This site on PurS, a subunit of phosphoribosylformylglycinamidine synthase from Leptospiraceae, posed a mixed chemical problem. Its loops, helices and strands set nonpolar side chains among charged and polar ones, so an antibody Fv had to cover greasy surface without stranding groups that need hydrogen bonds.

Target sequence: MYIAKIQVVLKESVLDPQGSTVKKVLSEVGEKSVQDVRVGKYIELKIDAPSEEVARKDVERLCDKILVNHIIETYSMNIQKI

Starting Fv: VH: QVQLQQSGPELVRPGVSVKISCKGSGYTFISTNMHWVKQSHAESLEWIGVIVPSSLIINYNQKFKDKATMTVDISSSTAYLELARLTSEDSAIYYCARSGYSDVDFDYWGQGTLVTVSS VL: DIVMTQTPKFLLVSAGDKVTITCKASQSILKPMTWYQQKPGQSPKLLIYYISTRYTGVPDRFTGSGYGTDFTFTISTVQAEDLAVYFCQQLSGSTLTFGGGTKVEIK

Folding the sequences together gives this model.
């Protein structure tokens, strides 16, 4: 049994409306030192696989096909045995 | 039945702006991505960009960043493409096309909108 | 950005011939190649996605293959109705790009 911890973020060239809104709120409450805000997604998967190598490939396939909108997002992940 | 219905042809003078519409029907508008594609001639397709209706996130092709503005109206399931400061190089057929949320292939296309910029 | 080179630009063939169209990426691509057909006066139609998967309703004479930088689209036995311009498409970083198109005419 493995757990995959997946961080999904917008590509650097993609405008982040949620991050911009958070930055505006921070500025309005006096937090002027904040220069940028980016908001992403965190996904945890528990997956049954015979090895870490198989688990990694399965998680990559799920990210590539279902979990990540590749036209606007990129991802990174970490896999741990549990 | 999935359908993308675009607004009609535009004949405009140089320097003016134009706004094209694309109404989606027969599917859940916010569950997909909406793309715009320029066709200058039969063998030239250029991706303008994508708007994600569920989040309003936009990714422009850098080439079109200062030319195109994409918006959506979720309540009417309609996407818009605005083209600014038109020149003769902007004369083309413009398509809307959809992809699945995680997909990059365009399974349905609008009928195309001809934009002609008169000299 | 990755440059797509689609060859040939033009084919004049007889009904029953095999058509082969190639798209070559300037770098190895991480996302699958897609192929579209555009008949005269029509919008493009999706034929093949994920390199080799035919879209619903696409005849089995249309096939795709490829690996790395070299991708091939084939019509095994071309029919008169296959007269069209064919385009490949791929995702490079954050930009979708199309090949330059291949016009197929039937004599």
């Amino acid at each position: 049994m493995y757990i995959a911890k997946i961080q999904v973020v917008l590509k650097e060239s993609v405008l982040d409306p949620q991050g911009s809104t958070v930055k505006k709120v921070l500025s309005e409450v006096g937090e002027k030192s904040v220069q940028d805000v980016r908001v992403g997604k965190y996904i945890e998967l528990k997956i049954d696989a015979p090895s870490e190598e198989v688990a990694r490939k399965d998680v990559e396939r799920l990210c590539d096909k279902i979990l990540v909108n590749h036209i606007i997002e990129t991802y990174s992940m970490n896999i741990q045995k549990i | 039945q999935v359908q993308l219905q675009q607004s009609g042809p535009e004949l405009v003078r140089p320097g003016v702006s134009v706004k094209i519409s694309c109404k989606g029907s027969g599917y859940t508008f916010i569950s997909t991505n909406m793309h715009w594609v320029k066709q200058s001639h039969a063998e030239s397709l250029e991706w303008i960009g994508v708007i994600v209706p569920s989040s309003l996130i936009i990714n422009y092709n850098q080439k079109f960043k200062d030319k195109a503005t994409m918006t959506v109206d979720i309540s009417s399931s309609t996407a818009y493409l605005e083209l600014a400061r038109l020149t003769s190089e902007d004369s083309a057929i413009y398509y809307c096309a959809r992809s699945g949320y995680s997909d990059v292939d365009f399974d349905y296309w609008g009928q195309g909108t001809l934009v002609t910029v008169s000299s | 950005d990755i440059v797509m080179t689609q060859t040939p630009k033009f084919l004049l063939v007889s009904a029953g011939d095999k058509v082969t169209i190639t798209c070559k990426a300037s770098q190895s691509i991480l996302k699958p190649m897609t192929w579209y057909q555009q008949k005269p006066g029509q919008s493009p139609k999706l034929l093949i996605y994920y390199i080799s998967t035919r879209y619903t309703g696409v005849p089995d004479r249309f096939t795709g293959s490829g690996y790395g930088t070299d991708f091939t689209f084939t019509i095994s036995t071309v029919q008169a109705e296959d007269l069209a311009v064919y385009f490949c498409q791929q995702l490079s970083g954050s930009t979708l790009t199309f090949g330059g198109g291949t016009k197929v005419e039937i004599k």

Numbering runs sequentially along each chain. Nothing was measured: the structures were computed, and every judgment of binding was drawn from them. Each trial modified the reference, meaning the best design so far, and was compared with it.

## Trial 1: CDR-L3

The first trial put alanine in place of light-chain Ser94, which hydrogen-bonded to target Ser13, and tyrosine in place of light-chain Leu96, which lay against target Ile71. Predicted affinity fell sharply, and no reliable pose emerged. The missing hydroxyl or crowding by the ring could have been responsible.

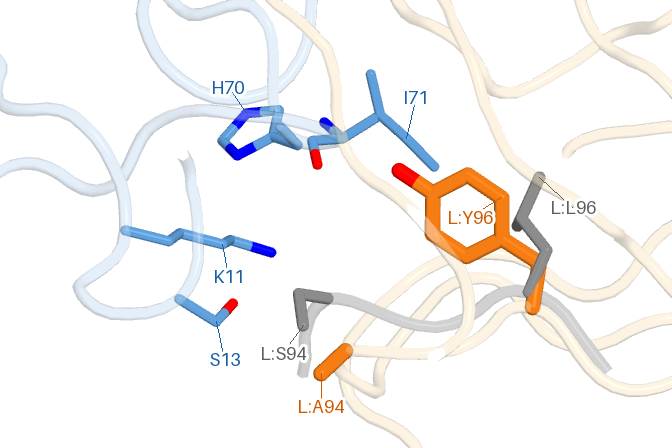
Light-chain Ala94 and Tyr96 laid onto the starting pose near Ser13 and Ile71, with old side chains gray, new ones orange and target residues blue. Here and below, any dashes link polar atoms that lie close in one sampled model; only those that persist from model to model count as bonds in the text.

## Trial 2: CDR-H3 and CDR-L1

Phenylalanine went in place of heavy-chain Ser102, which touched target Ile66 and hydrogen-bonded to the backbone of Ile66 and Val68. Glutamate replaced heavy-chain Gly100 and valine light-chain Ile29, neither a steady contact.

The variant was predicted to bind better and became the reference. The ring spread across target Ile66, Leu67, Val68 and Asn69, while the other new residues made no lasting contact. Heavy-chain Ile58 and Tyr60 also reached target Leu15. Burying nonpolar surface plausibly outweighed the lost hydrogen bonds, though no change was isolated.

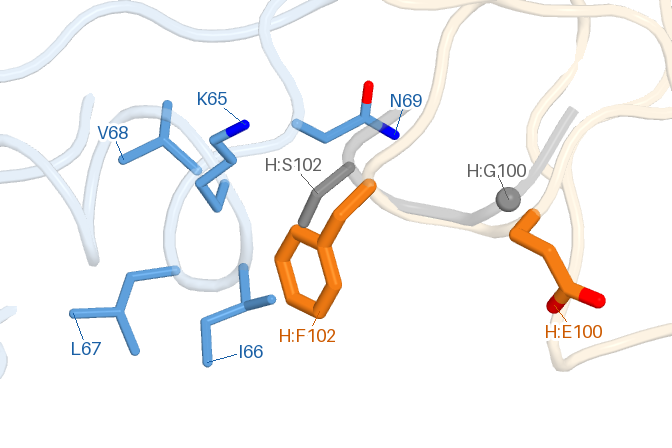
Heavy-chain Phe102 and Glu100, with target Lys65 through Asn69.

## Trial 3: CDR-H2

The heavy chain received tyrosine in place of Ser55, methionine in place of Ile57 and tryptophan in place of Ile58. Ser55 had grazed target Pro17, Ile57 had met Leu10, Pro17 and Ile72, and Ile58 had held Leu15 through packing and a backbone hydrogen bond. The result was far inferior by the score and could not be placed confidently on the target. The added bulk may have overfilled this loop.

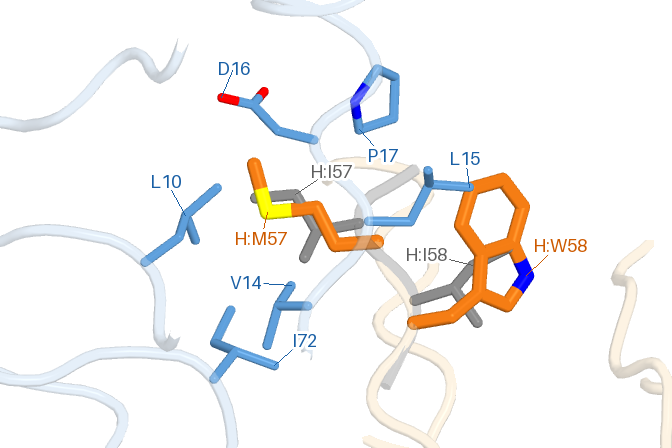
Heavy-chain Met57 and Trp58, with target Leu10, Leu15, Pro17 and Ile72.

## Trial 4: CDR-H1

Threonine went in place of heavy-chain Ile30, which had no steady contact, and serine in place of heavy-chain His35, which brushed target Ile71. Predicted affinity rose, and both were carried forward. The contacts stayed as they were and did not explain the gain.

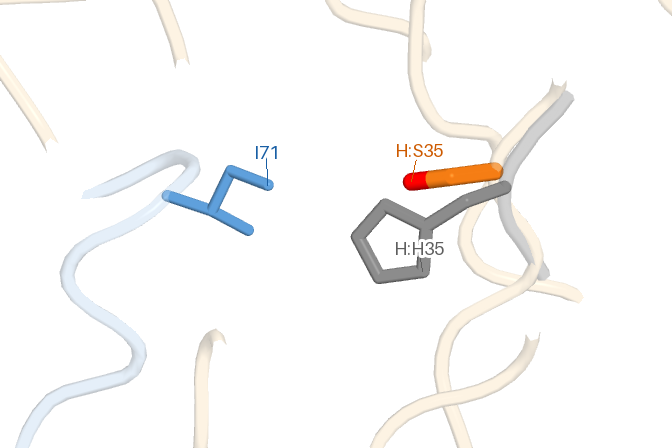
The change to serine at heavy-chain 35, near target Ile71.

## Trial 5: Similar side chains

The heavy chain took tyrosine in place of Phe102, which covered target Ile66 through Asn69, and threonine in place of Ser55, beside target Pro17. Serine replaced its Thr28 and aspartate its Glu100, both without steady contacts. Predicted affinity held about level, so the reference stayed. Tyrosine covered the same stretch, suggesting room for a hydroxyl in this setting.

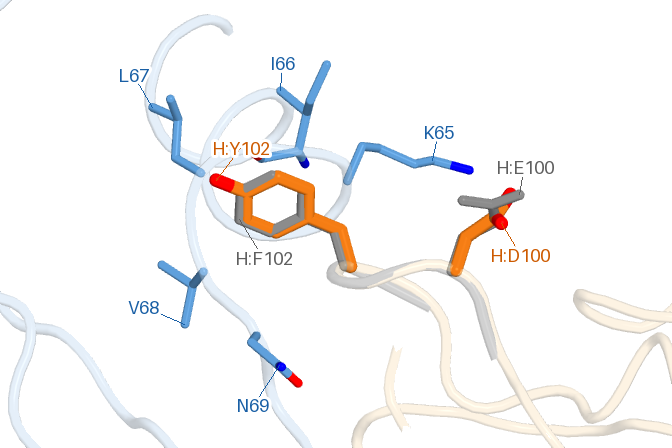
Heavy-chain Tyr102 and Asp100, with target Lys65 through Asn69.

## Trial 6: Positions 55 and 91

This trial paired glutamine in place of light-chain Leu91, which rested on target His70, with tyrosine in place of heavy-chain Ser55, at the edge of target Pro17. It was predicted to bind much worse. Glutamine only skimmed target Lys11 and His70, tyrosine still just grazed Pro17, and the Leu15 contacts vanished. Heavy-chain Val104 reached His70, but leucine's nonpolar cover for that ring may have been missed.

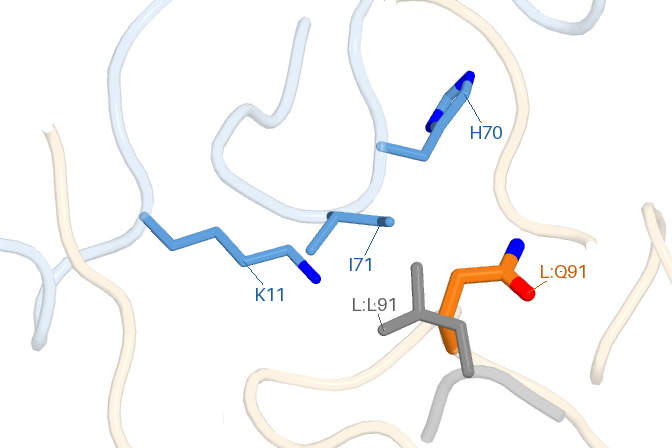
Light-chain Gln91, with target Lys11, His70 and Ile71.

## Trial 7: Changes in both chains

Proline went in place of light-chain Tyr50 and Leu91, which lay on target Lys65 and His70 respectively. Serine replaced heavy-chain Phe102, over target Ile66 through Asn69, and arginine replaced heavy-chain Leu56, which brushed target Pro17.

Predicted affinity dropped steeply. Neither proline nor the arginine held a contact, and target Leu15 was released. Serine hydrogen-bonded to the target backbone but packed only against Lys65 and Ile66. So much lost packing probably outweighed those bonds.

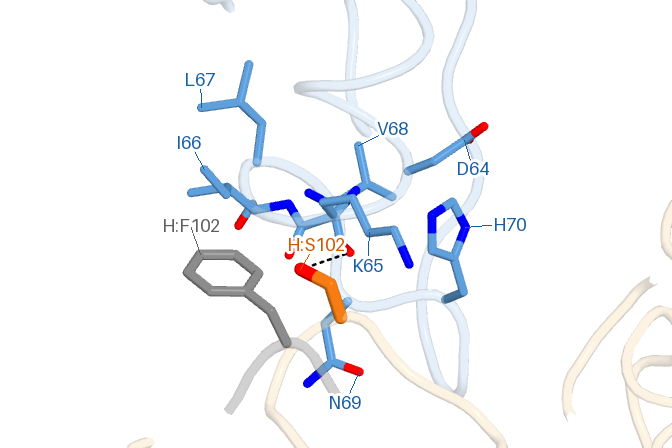
Heavy-chain Ser102, with target Asp64 through His70.

## Trial 8: CDR-H2 and the third loops

Isoleucine went in place of heavy-chain Tyr101, which packed against and backbone-bonded to target Asn69. Leucine replaced heavy-chain Ile57, on target Leu10 and Ile72; tyrosine replaced heavy-chain Phe102, on Ile66 through Asn69; and proline replaced light-chain Leu91, on His70.

By the score, this was much inferior. Ile101 kept the backbone bond without the packing, Leu57 traded target Leu10 for Val14 and Pro17, and Pro91 left His70. Leu15 was lost too. Tyr102 retained its contacts, so the fault probably lay elsewhere.

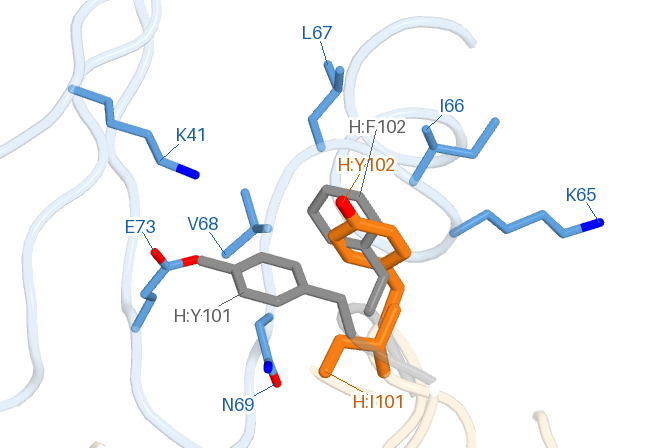
Heavy-chain Ile101 and Tyr102, with target Lys41 and Lys65 through Asn69.

## Trial 9: Charges and rings

The heavy chain received lysine in place of Asp103 and asparagine in place of Ser55, which had lightly touched target Lys65 and Pro17 respectively. Tyrosine replaced heavy-chain Asp105 and phenylalanine light-chain Pro32, neither in steady contact.

Predicted affinity rose, making this the reference. Lys103 hydrogen-bonded to the backbone of target Lys65, and Phe32 settled against target Asp64 and His70. Asn55 and Tyr105 held no contact. The new bond and packing may together have helped, and the gain came despite losing target Leu15.

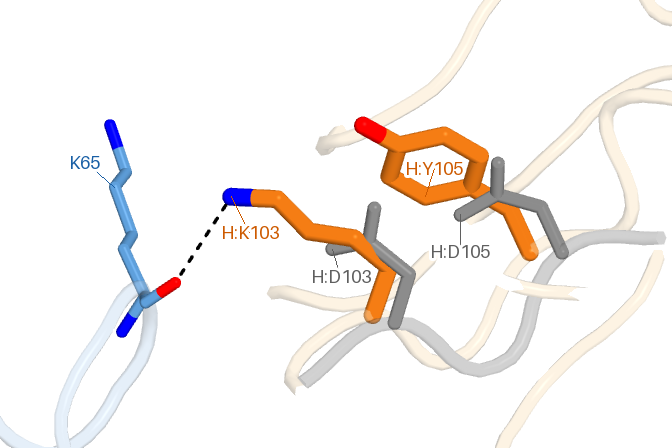
Heavy-chain Lys103 and Tyr105, with target Lys65.

## Trial 10: Positions 55 and 57

Asparagine went in place of heavy-chain Ile57, on target Leu10 and Ile72, and phenylalanine in place of heavy-chain Asn55, which lacked a steady partner. The pair was predicted to bind worse. Asn57 met target Val14 and Ile72 and bonded to the Leu15 backbone, while Phe55 merely grazed Pro17. Heavy-chain Ile58 regained Leu15, but this apparently did not repay the lost nonpolar contact with Leu10.

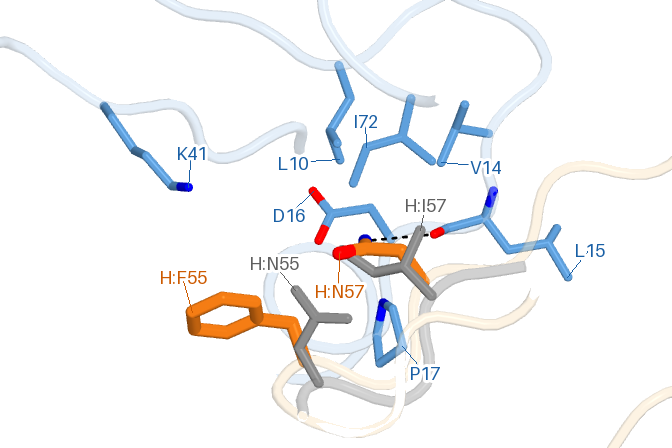
Heavy-chain Asn57 and Phe55, with target Leu10, Val14, Leu15, Pro17 and Ile72.

## Trial 11: CDR-H2 and CDR-L3

Here aspartate stood in place of heavy-chain Val52, which packed against target Ile72. Tyrosine replaced heavy-chain Leu56, without steady contact, and threonine replaced light-chain Ser94, which skimmed target Lys11 and Ser13. Predicted affinity fell heavily, with no dependable pose. Burying a carboxylate against isoleucine is costly, making Asp52 a plausible but unproven cause.

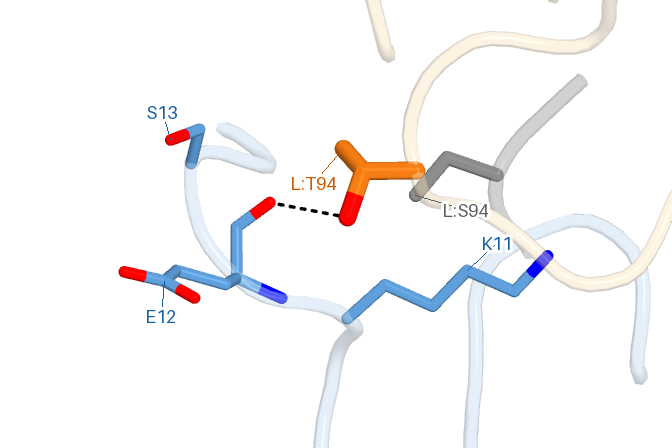
Light-chain Thr94, with target Lys11, Glu12 and Ser13.

## Trial 12: Positions 59 and 32

Valine went in place of heavy-chain Asn59, which touched target Val14 and hydrogen-bonded to the Ile71 backbone. Leucine replaced light-chain Phe32, on target Asp64 and His70. The variant was inferior by the score. Valine kept Val14 but had no amide for the bond, leucine reached only His70, and heavy-chain Val50 left target Ile71. Any of these losses could have contributed.

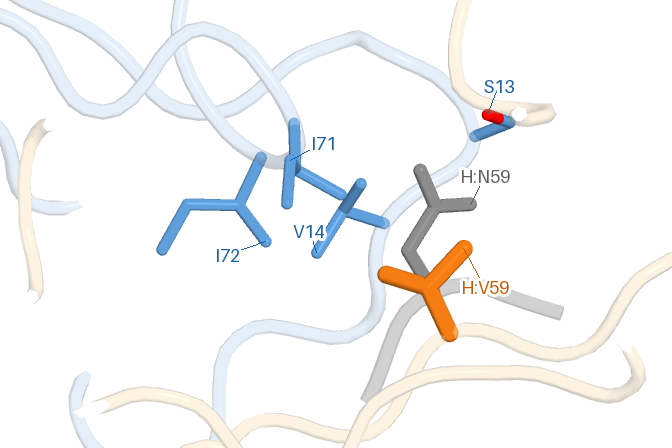
Heavy-chain Val59, with target Ser13, Val14, Ile71 and Ile72.

## Trial 13: CDR-L1 and CDR-H2

The light chain took glutamate in place of Lys31, salt-bridged to target Asp64, and valine in place of Phe32, on Asp64 and His70. The heavy chain took valine in place of Ile57, on target Leu10 and Ile72, and proline in place of Asn59, on Val14 and the Ile71 backbone.

This combination was predicted to bind far worse. Both light-chain positions disengaged, the glutamate probably repelled by Asp64. Val57 kept its partners and added target Pro17, but Pro59 touched only Ile72, and heavy-chain Trp47 lost Ile71.

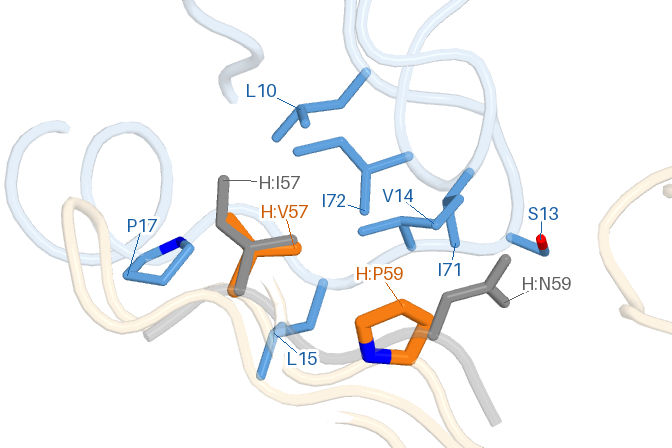
Heavy-chain Val57 and Pro59, with target Leu10, Val14, Pro17, Ile71 and Ile72.

## Trial 14: CDR-L2 and CDR-L3

Threonine went in place of light-chain Tyr50, against target Lys65, and glutamine in place of light-chain Gly93, whose backbone bonded to target Lys11. A large fall in predicted affinity followed. The Lys11 bond survived, but threonine did not reach Lys65 and heavy-chain Lys103 lost its bond there. The ring may have steadied the lysine's hydrocarbon stem, though strain from replacing glycine remained possible.

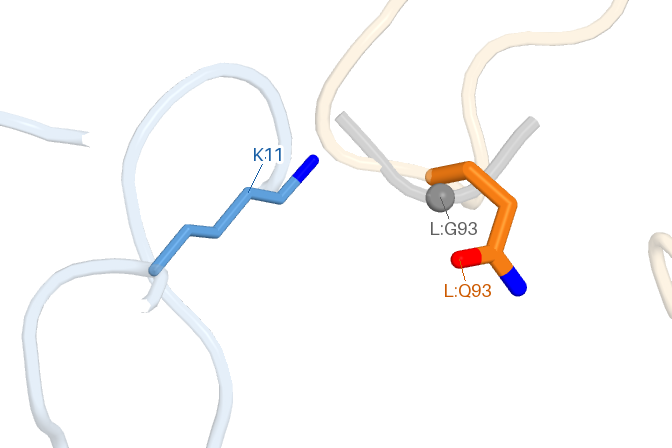
Light-chain Gln93, with target Lys11.

## Trial 15: Around Asn69 to Ile72

The heavy chain received asparagine in place of Val50, threonine in place of Val52 and phenylalanine in place of Tyr101, which had met target Ile71, Ile72 and Asn69 respectively. Leucine replaced light-chain Phe32, on target Asp64 and His70. The design was far inferior by the score, its pose uncertain. Polar groups facing the isoleucines may have disrupted the nonpolar patch.

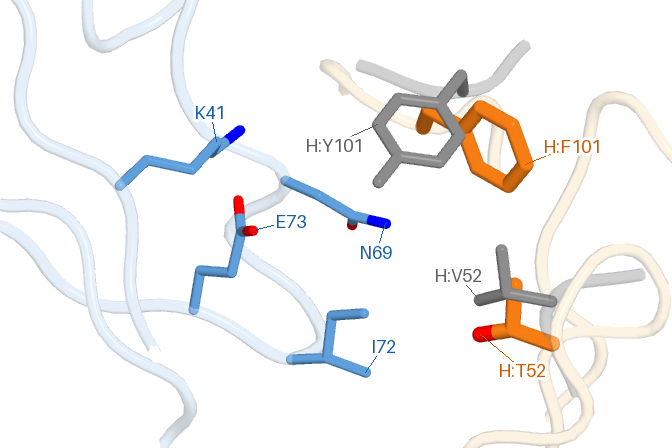
Heavy-chain Phe101 and Thr52, with target Lys41, Asn69, Ile72 and Glu73.

## Trial 16: CDR-H3

Tyrosine went in place of heavy-chain Phe102, over target Ile66 through Asn69, and methionine in place of heavy-chain Phe106, which had no steady contact. Predicted affinity fell sharply, although the contacts were unchanged. Tyrosine had seemed tolerable in trial 5, so Phe106 may have supported the loop internally, but the reference had changed since then.

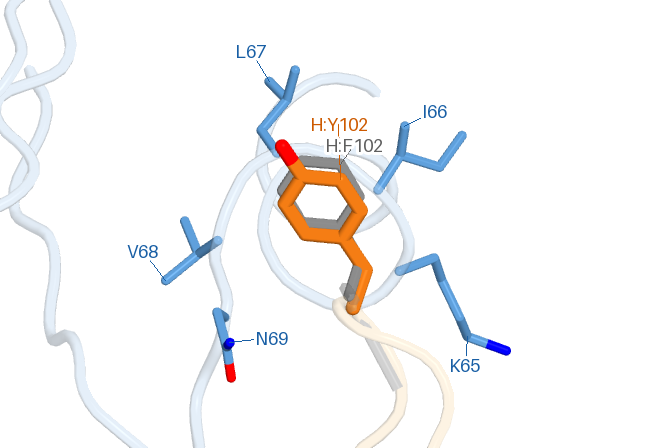
Heavy-chain Tyr102, with target Lys65 through Asn69.

## Trial 17: CDR-H2, CDR-H3 and CDR-L3

Serine went in place of heavy-chain Phe102, over target Ile66 through Asn69, and of heavy-chain Asn59, on Val14 and the Ile71 backbone. Valine replaced heavy-chain Ile57, on target Leu10 and Ile72, and alanine replaced light-chain Gly93, bonded to target Lys11.

The variant was predicted to bind much worse. Ser102 retreated to target Lys65 and Ile66, Ser59 lost the Ile71 bond, and Val57 exchanged Leu10 for Pro17. Heavy-chain Trp47 and Val104 also left Ile71. Ala93 kept its bond and others formed, but they apparently could not offset the thinner packing.

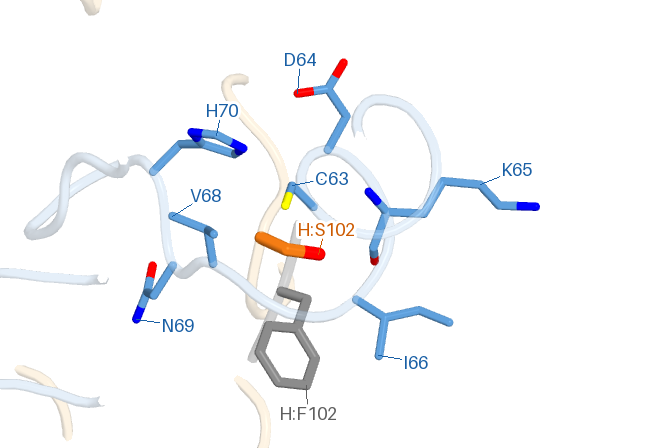
Heavy-chain Ser102, with target Lys65, Ile66, Val68 and Asn69.

## What the predictions favored

The best design came from trial 9 and retained the changes from trials 2 and 4. It was predicted to bind far better than the start, with moderate confidence in its interface.

Final Fv: VH: QVQLQQSGPELVRPGVSVKISCKGSGYTFTSTNMSWVKQSHAESLEWIGVIVPSNLIINYNQKFKDKATMTVDISSSTAYLELARLTSEDSAIYYCARSEYFKVYFDYWGQGTLVTVSS VL: DIVMTQTPKFLLVSAGDKVTITCKASQSVLKFMTWYQQKPGQSPKLLIYYISTRYTGVPDRFTGSGYGTDFTFTISTVQAEDLAVYFCQQLSGSTLTFGGGTKVEIK

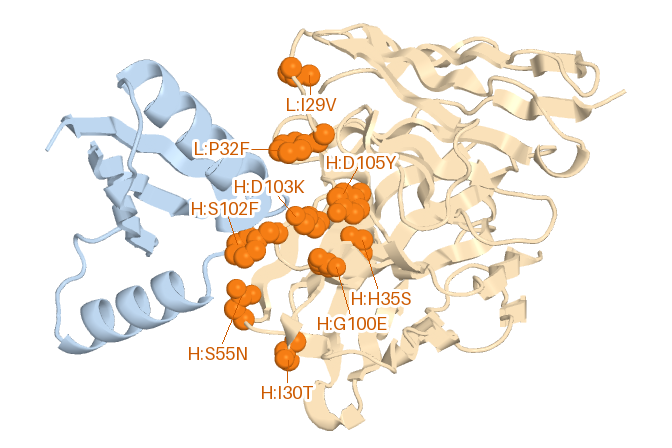
The final complex, with the target pale blue, the binder pale orange and side chains that differ from the start as orange spheres.

Because changes came in groups, these preferences remained inferences. The predictions favored nonpolar cover for target Ile71, Ile72 and Leu10, supplied by heavy-chain Trp47, Val50, Val52, Ile57 and Val104. They favored an aromatic ring at heavy-chain 102 across target Ile66 through Asn69, with heavy-chain Tyr101 beside Asn69. On the light chain, they favored Phe32 and Leu91 against target His70, and Tyr50 along Lys65.

The favored polar contacts joined light-chain Lys31 to target Asp64, the light-chain Gly93 backbone to Lys11, heavy-chain Asn33 to Asn69, and heavy-chain Asn59 and Lys103 to the backbone of Ile71 and Lys65 respectively. Contact with target Leu15 appeared dispensable.

The predictions argued against polar groups facing the target's isoleucines, an acid beside its Asp64, added bulk in CDR-H2, prolines at contact positions, and shrinking the binder's aromatic residues, even heavy-chain Phe106, which had no steady hold on the target.